Side-chain swaps in an antibody against a PemK/MazF toxin

A phenylalanine, set on a strand just beyond a glycine, marked the site studied here on a PemK/MazF family toxin from a type II toxin-antitoxin system of Carnobacterium. Around it lay other nonpolar residues, charged side chains and polar loops. The binder was an antibody Fv. All structures and effects on binding below were a prediction model's presumably reasonable guesses, not measurements.

Target sequence: MSPKQDDILFVNLNPTKGYEQSGFRPVVVVSNDVYNSFSSIRIIAPITNTNREFPLNVKLSDSLETTGTVICQHLRAIDTEQREAVFKEELPVETLEKILAIVPNLF

Starting design: VH: EVQLVQSGPEVKKPGASIKVSCRASGYTFTNYDITWVRQAPGQGLEWMGWINAKKGEANSAQKFQGRVTMTTDTSTSTAYMEVRSLRSDDTAVYYCARLPGPNSPPDKKDYWGQGTLVTVSS VL: DIVMTQSPLSLPVTLGQPASISCRSSRGLENFDGINALNWFQQRPGQSPRRLIHNGSNRLSGVPDRFSGSGSRTDFTLKISRVEAEDVGVYYCMQYLNIRLTFGQGTKVEIK

The two are predicted to dock like this:
């Protein structure tokens, strides 16, 4: 699998020990596809269903299977092959554009 | 109306293969995974795997890796599941289902095919 | 793989009486948002399964309120407050914490 910008993936971000471990987490690939073509590392933003409102959160469309909001300030670099990533769906273009408008303002 | 319609019942001999079809309608086929579950007579449900309909990427239970193949045909909105090297203990009703994801809204419901009885006997 | 263990496997019950089905997982089912990744399914005789409860405790639309789910981490319970004749069937818990799903063995509910 070769994840591309706008892919929603389900990934094993924080394997922990014991019965209190969290499982797989939905994320969005934010890194562009030129970069993605040269690396197995993806820059991702996680998706959450918590009730917190935050200006840098981008809500997913109700038409998607995945629900929640993208936490644009929680960018992480992950190796999607080592994290057992699986593809779920693609973001609508308008949602991706909102994310890409926010992320540069973090720098 | 979302529907999943499976191929009809089949009788196979040990060592043969079976390919069960699952035709989806009433939704955009590529937007959802298809899950395969089987149930031997008088037994419980057993998860076999799921396939992403857009990319055709499958994940199967370890027990079935190596002899189960899941595929899709997006042009006909149909998922397929093939079991090779059939044994008598593969006799079961095989279901396809569209199950909502873990973060789905509470009003999202699951949709199941009618089941396909596969009988493996000599 | 996460093992799901149900008890009892057979549950004869008198009409109008409560029923309680236990499901224990081999590891905790709370995900990254603190949500229990557990479904309950009902399979009536001769029918395909259907989901009753998601996220451990959330009833799907159209499921009677006599069904309730509770529990957390590794211990989960499905209750039917007053069993009706239409509730006969087999009930399954299923975890969806990671990419490989697993069902419990099932609990057969019968009217005695």
């Amino acid at each position: 699998m070769s994840p591309k910008q706008d892919d929603i993936l389900f990934v094993n971000l924080n394997p922990t020990k014991g019965y209190e471990q969290s499982g797989f987490r939905p994320v969005v690939v934010v890194s562009n596809d030129v970069y993605n073509s040269f690396s197995s590392i993806r820059i991702i933003a996680p998706i959450t269903n918590t009730n917190r409102e935050f200006p840098l959160n981008v809500k997913l469309s109700d038409s998607l299977e995945t629900t929640g909001t993208v936490i644009c300030q929680h960018l992480r670099a992950i190796d999607t092959e080592q994290r057992e990533a699986v593809f779920k769906e693609e973001l609508p273009v308008e949602t991706l554009e909102k994310i890409l408008a926010i992320v540069p303002n973090l720098f | 109306e979302v529907q999943l319609v499976q191929s009809g019942p089949e009788v196979k001999k040990p060592g043969a293969s079976i390919k069960v079809s699952c035709r989806a309608s009433g939704y955009t086929f590529t937007n959802y995974d298809i899950t395969w579950v089987r149930q031997a007579p008088g037994q419980g449900l057993e998860w076999m795997g799921w396939i992403n309909a857009k990319k055709g990427e499958a994940n199967s239970a370890q027990k079935f890796q190596g002899r189960v193949t899941m595929t899709t045909d997006t042009s006909t909105s149909t998922a397929y599941m093939e079991v090779r090297s059939l044994r008598s203990d593969d006799t079961a009703v095989y279901y396809c289902a569209r199950l909502p994801g873990p973060n789905s809204p509470p009003d999202k419901k699951d949709y199941w095919g009618q089941g396909t009885l596969v009988t493996v006997s000599s | 793989d996460i093992v799901m263990t149900q008890s009892p496997l057979s549950l004869p019950v008198t009409l109008g009486q409560p029923a309680s089905i236990s499901c224990r997982s081999s590891r905790g089912l709370e995900n990254f948002d603190g949500i229990n990744a557990l479904n309950w399914f009902q399979q009536r005789p001769g029918q395909s399964p259907r989901r009753l409860i998601h996220n451990g405790s959330n009833r799907l639309s159209g499921v009677p309120d006599r069904f309730s789910g509770s529990g957390s981490r590794t211990d989960f319970t499905l209750k039917i407050s007053r069993v009706e004749a239409e509730d006969v069937g087999v009930y399954y818990c299923m975890q969806y914490l990671n990419i490989r799903l697993t069902f419990g063995q099932g609990t057969k509910v019968e009217i005695k």

Numbering runs sequentially along each chain, without an antibody scheme. Binder residues carry VH or VL, and all others belong to the target. Each trial altered the best design so far, called the reference.

Trial 1 combined VH N59A and VL I99V. VH Asn59 had grazed Val86, while VL Ile99 had rested against Phe10, Phe24 and Val86. The binder bearing both was predicted to engage the target far less tightly than the reference, and was dropped. No reliable pose emerged. Trimming two side chains beside Val86 may have left this nonpolar patch poorly covered.

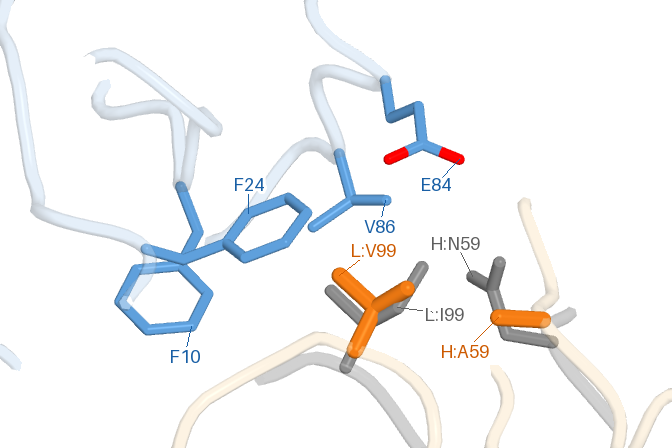
VL I99V and VH N59A near Phe10, Phe24, Glu84 and Val86, with old side chains gray, new ones orange and target residues blue. The close-ups each come from a single predicted structure, whose polar contacts are dashed; the text follows the consensus of the predictions, so the two can differ.

Trial 2 paired VL D33E with VL L97N. VL Asp33 had hydrogen-bonded to Thr48 and the Asn49 backbone, and VL Leu97 had touched Gly23 and bonded backbone to backbone with Phe24. The pair badly hurt predicted binding and was discarded. The binder could not be placed with confidence, leaving either the longer acid or the lost leucine as a possible cause.

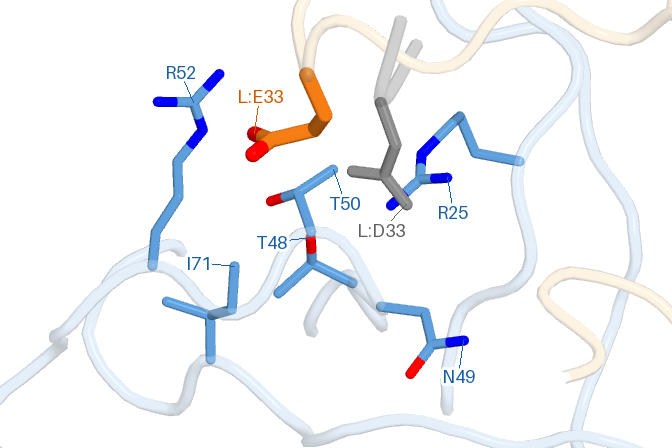
VL D33E near Arg25, Thr48, Asn49 and Thr50.

Trial 3 made VH P105S in CDR-H3, where the proline had leaned on Thr67. The swap was favorable for modelled binding and entered the reference. Serine only brushed Thr67, and VH Asn103 lost its hydrogen bond to Asn49, so the contacts did not explain the gain. Perhaps removing the rigid ring relaxed the loop.

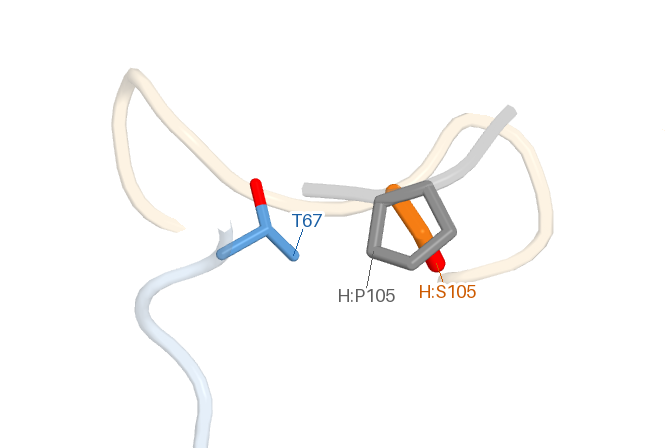
VH P105S beside Thr67.

Trial 4 tested VH K108Y, replacing a lysine hydrogen-bonded to the Leu64 backbone. This binder was expected to hold the target less tightly than the reference, and was set aside. Tyrosine kept the bond and met Glu65, but VH Tyr32 lost Glu65 and VH Asn52 lost its bond to the Phe87 backbone. The ring may have displaced useful neighbors.

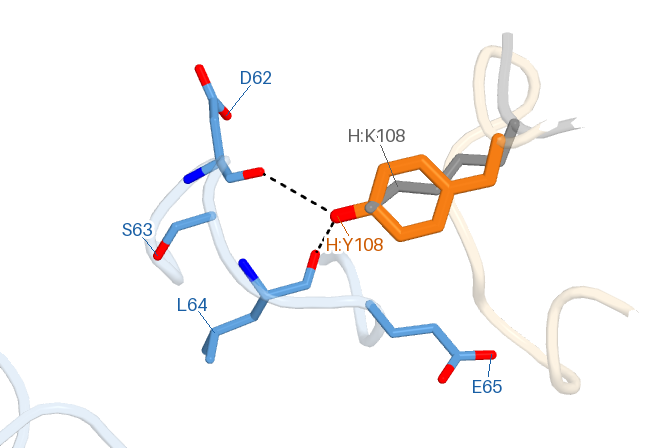
VH K108Y near Ser63, Leu64 and Glu65.

Trial 5 joined VH P100V to the reversal VH S105P. The old residues had lightly touched Glu65 and Thr67, respectively. Together the swaps greatly hurt computed binding, and neither was kept. Proline settled on Thr67 again and VH Lys55 regained a salt bridge to Asp7, but valine found no steady partner and VH Gly101 lost its backbone bond to Glu65. Moving the proline probably reshaped CDR-H3.

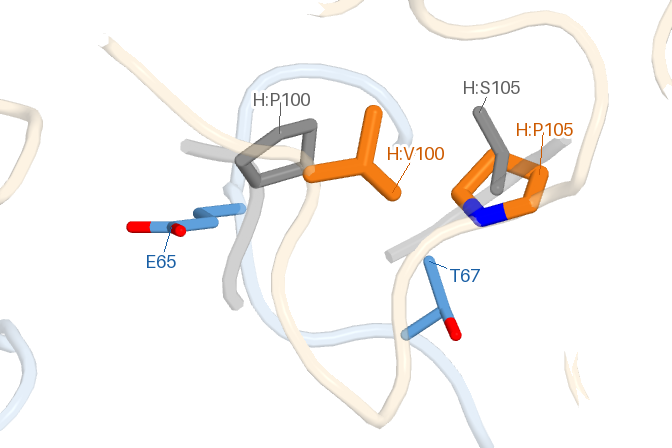
VH S105P and VH P100V near Glu65 and Thr67.

Trial 6 introduced VH N52Y and VL I99L. VH Asn52 had bonded to the backbone of Phe87 and Lys88, and VL Ile99 had covered Phe10, Phe24 and Val86. The combination was strongly unfavorable for predicted binding and was abandoned. It gave no trustworthy pose, though a bulky tyrosine seemed unlikely to reproduce asparagine's close backbone bonds.

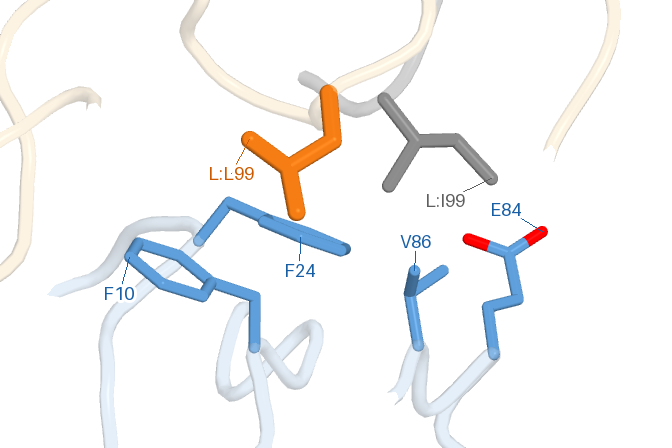
VL I99L near Phe10, Phe24, Glu84 and Val86.

Trial 7 made VL N31Y in CDR-L1, where asparagine had just reached Ser22. The resulting binder was predicted to engage far less tightly, so the reference stood. Its placement was uncertain. Despite its faint contact, the asparagine may have supported the loop or occupied a space too small for a ring.

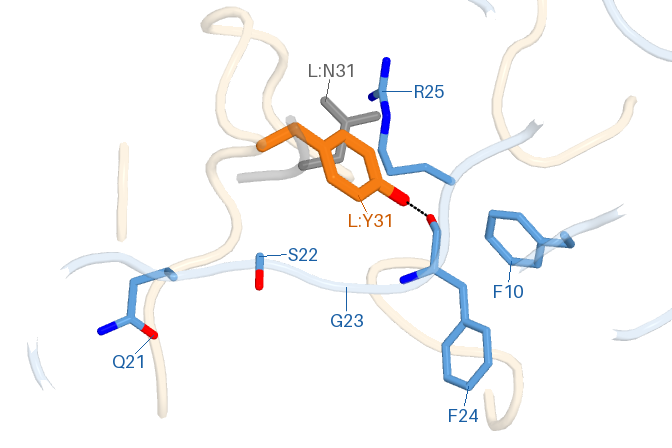
VL N31Y near Gln21, Ser22, Gly23 and Phe24.

Trial 8 brought together VH K55R and VL I99H. The lysine had lain against Phe87, and the isoleucine against Phe10, Phe24 and Val86. The pair helped modelled binding and was carried forward. Arginine kept Phe87 and formed salt bridges with Asp7 and Glu90, while histidine exchanged Phe10 for Glu84. Both plausibly suited the nearby acids, but their contributions could not be separated.

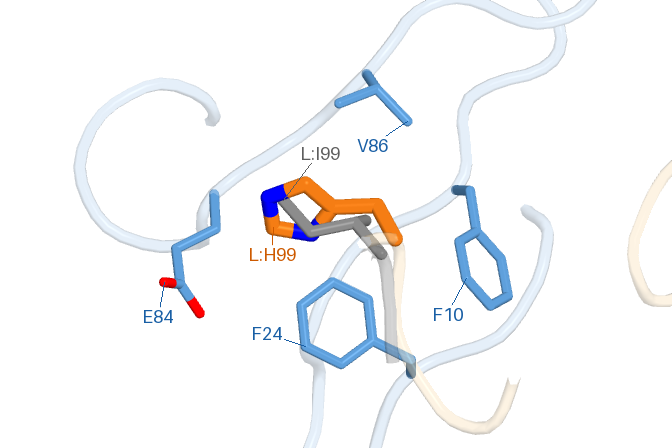
VL I99H near Phe10, Phe24, Glu84 and Val86.

Trial 9 combined VH S104G and VL L97W, at positions that had contacted Glu65 and Ser22, respectively. The swaps were unfavorable for computed binding and were dropped. Tryptophan spread across Ser22, Gly23 and Phe24, glycine only skimmed Thr67, and VH Asn52 lost its bond to Phe87. A looser CDR-H3 or crowding by the ring may have outweighed the added packing.

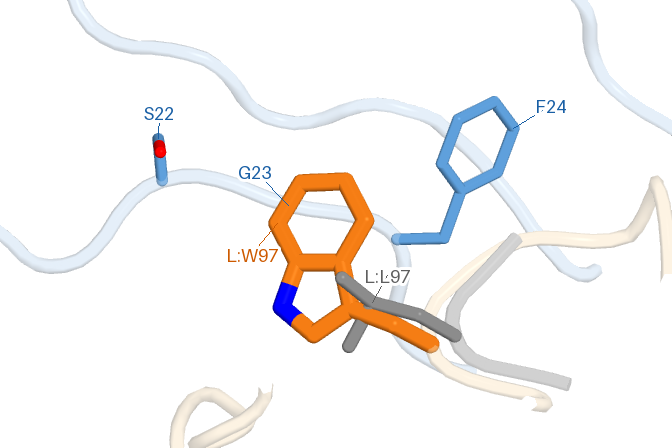
VL L97W beside Ser22, Gly23 and Phe24.

Trial 10 tested VH R55I, replacing the CDR-H2 arginine that bridged Asp7 and Glu90. This binder was expected to engage less tightly than the reference, so arginine stayed. Isoleucine still touched Phe87, but the salt bridges vanished. New contacts elsewhere, from VH Glu57 and VL Phe32, apparently could not make up for the missing charge.

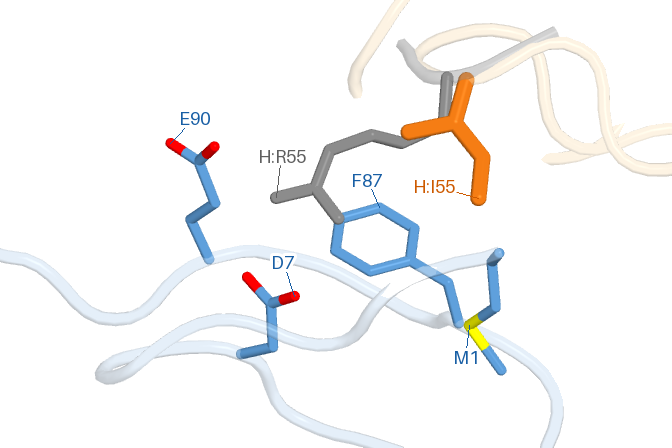
VH R55I near Met1, Asp7, Phe87 and Glu90.

Trial 11 paired VH P100K with VL E30S. The proline had grazed Glu65, and the glutamate Gln21. The pair hurt predicted binding and was not retained. Lysine made no lasting contact, and serine merely brushed Ser22. The contacts explained little, although this and trial 5 both fitted a loop-shaping role for VH Pro100.

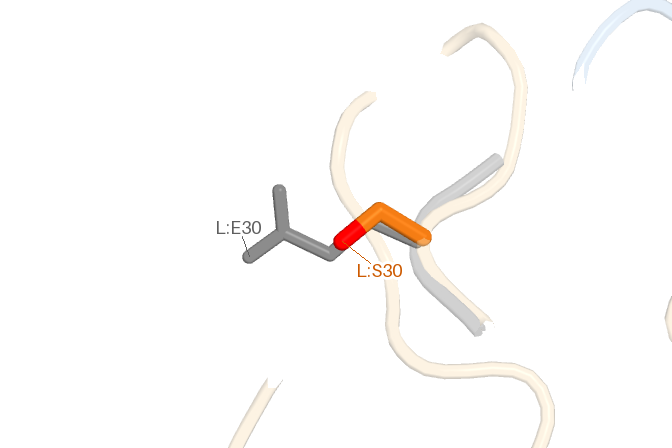
VL E30S, with no target residue close enough to be drawn.

Trial 12 made VH P102W and VL D33Q. The proline had sat on Phe10, and the aspartate had held Thr48, Asn49 and Thr50. These swaps were highly unfavorable for modelled binding and were discarded. The pose shifted, with tryptophan reaching Val86 and Lys88 and glutamine moving to Thr67, while VH Asp33 lost its salt bridge to Lys88. The new contacts seemingly came at the expense of better ones.

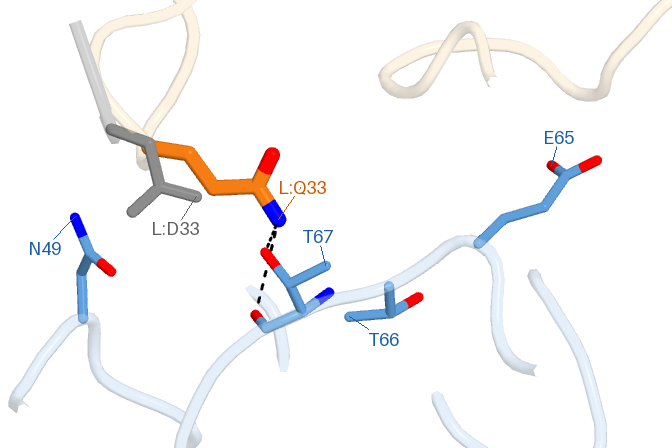
VL D33Q near Asn49, Glu65, Thr66 and Thr67, with the old binder laid onto the new pose.

Trial 13 introduced VH N31K and VH N103Q. VH Asn31 had lacked a steady partner, while VH Asn103 had touched Pro26 and bonded with Thr67. The binder bearing both was predicted to engage more tightly and became the reference. Lysine bonded to the Ser63 backbone and lay along Leu64. Glutamine added contact with Asn49 and a bond to the Ile47 backbone, and VL Asp33 gained a salt bridge to Arg25. Longer reach at either swapped position may have helped.

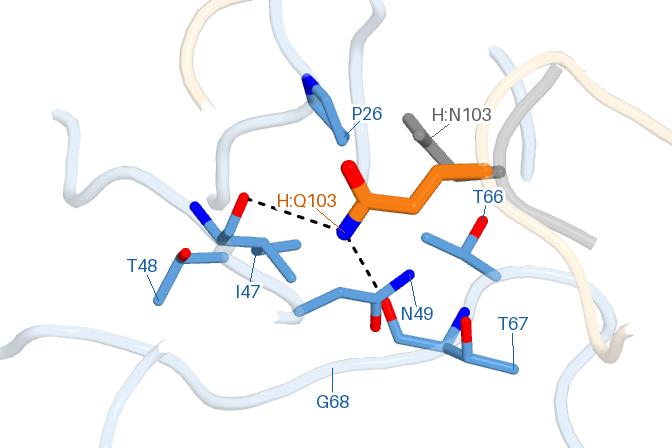
VH N103Q among Pro26, Ile47, Asn49 and Thr67.

Trial 14 combined VH Y32F and VH S105D. The tyrosine had pressed on Glu65, and the serine had skimmed Glu65 and Thr67. The pair left computed binding about the same, and the reference stood. The new residues kept those contacts, though VH Lys31 lost its bond to Ser63. The tyrosine hydroxyl looked dispensable, unless opposing effects had cancelled.

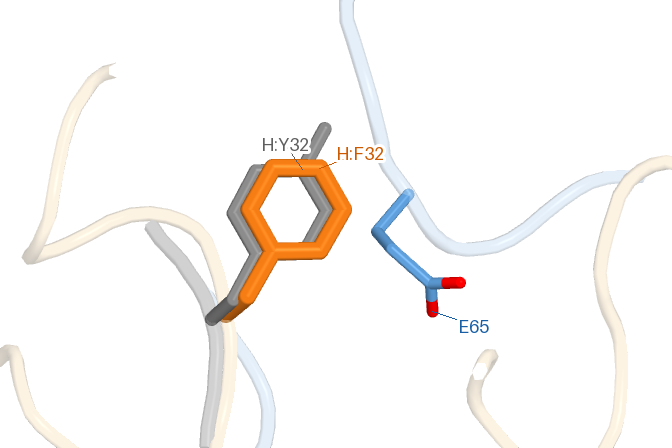
VH Y32F beside Glu65.

Trial 15 tested VL I35V, shortening a side chain that had scarcely reached Asn49. The swap was roughly neutral for predicted binding and was not adopted. Valine made no steady target contact, suggesting that the original touch had contributed little.

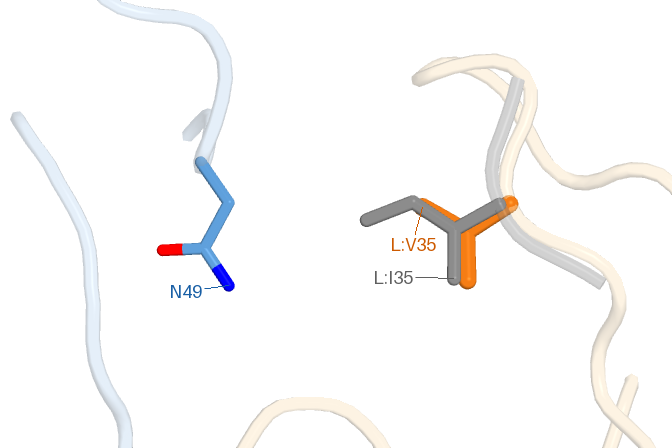
VL I35V near Asn49.

Trial 16 made VH S104K, where serine had brushed Glu65 and Thr67. This binder was modelled as engaging less tightly than the reference, and was set aside. Lysine formed a salt bridge with Glu65 and bonded to the backbone of Leu64 and Glu65. However, VH Pro102 left Phe10, and VH Gln103 lost Ile47 and Asn49. The new attraction may have pulled CDR-H3 from its seat.

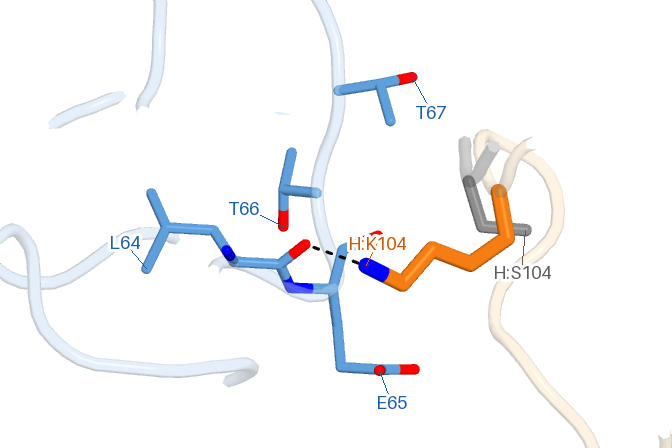
VH S104K near Leu64, Glu65, Thr66 and Thr67.

The best design came from trial 13 and was predicted to bind far better than the start. It carried VH N31K, VH K55R, VH N103Q, VH P105S and VL I99H.

Final design: VH: EVQLVQSGPEVKKPGASIKVSCRASGYTFTKYDITWVRQAPGQGLEWMGWINAKRGEANSAQKFQGRVTMTTDTSTSTAYMEVRSLRSDDTAVYYCARLPGPQSSPDKKDYWGQGTLVTVSS VL: DIVMTQSPLSLPVTLGQPASISCRSSRGLENFDGINALNWFQQRPGQSPRRLIHNGSNRLSGVPDRFSGSGSRTDFTLKISRVEAEDVGVYYCMQYLNHRLTFGQGTKVEIK

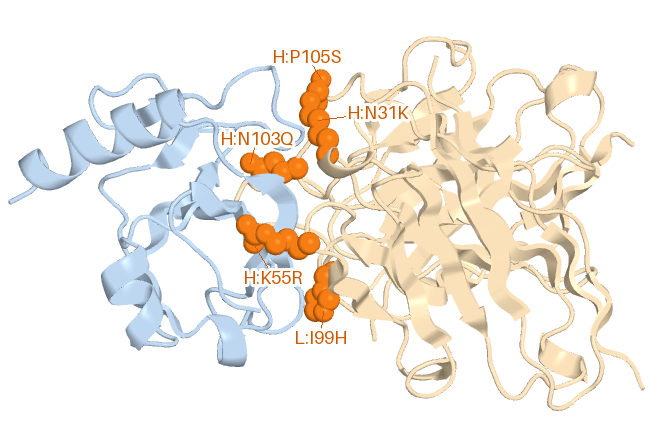
The final complex, with the target pale blue, the binder pale orange and side chains that differ from the start as orange spheres.

The predictions favored a positive side chain at VH 55 to meet Asp7 and Glu90, with compact VH Asn52 on the backbone of Phe87 and Lys88. They favored keeping short acids at VH 33, facing Lys88, and VL 33, facing Arg25, Thr48 and Thr50. Rings covered the nonpolar surface: VL Phe32 and VL His99 on Phe24, VH Trp50 on Val86, and VH Pro102 on Phe10. Long polar side chains at VH 31 and VH 103, tested only together, reached the target's backbone.

CDR-H3 fared best in the predictions with proline at VH 100, serine at VH 104 and a small polar residue at VH 105. The changes to avoid were tyrosine at VL 31 or VH 108 and, judging only from paired swaps, larger residues at VH 52, VH 102 or VL 33. Even a new salt bridge was disfavored when it cost CDR-H3 its established contacts.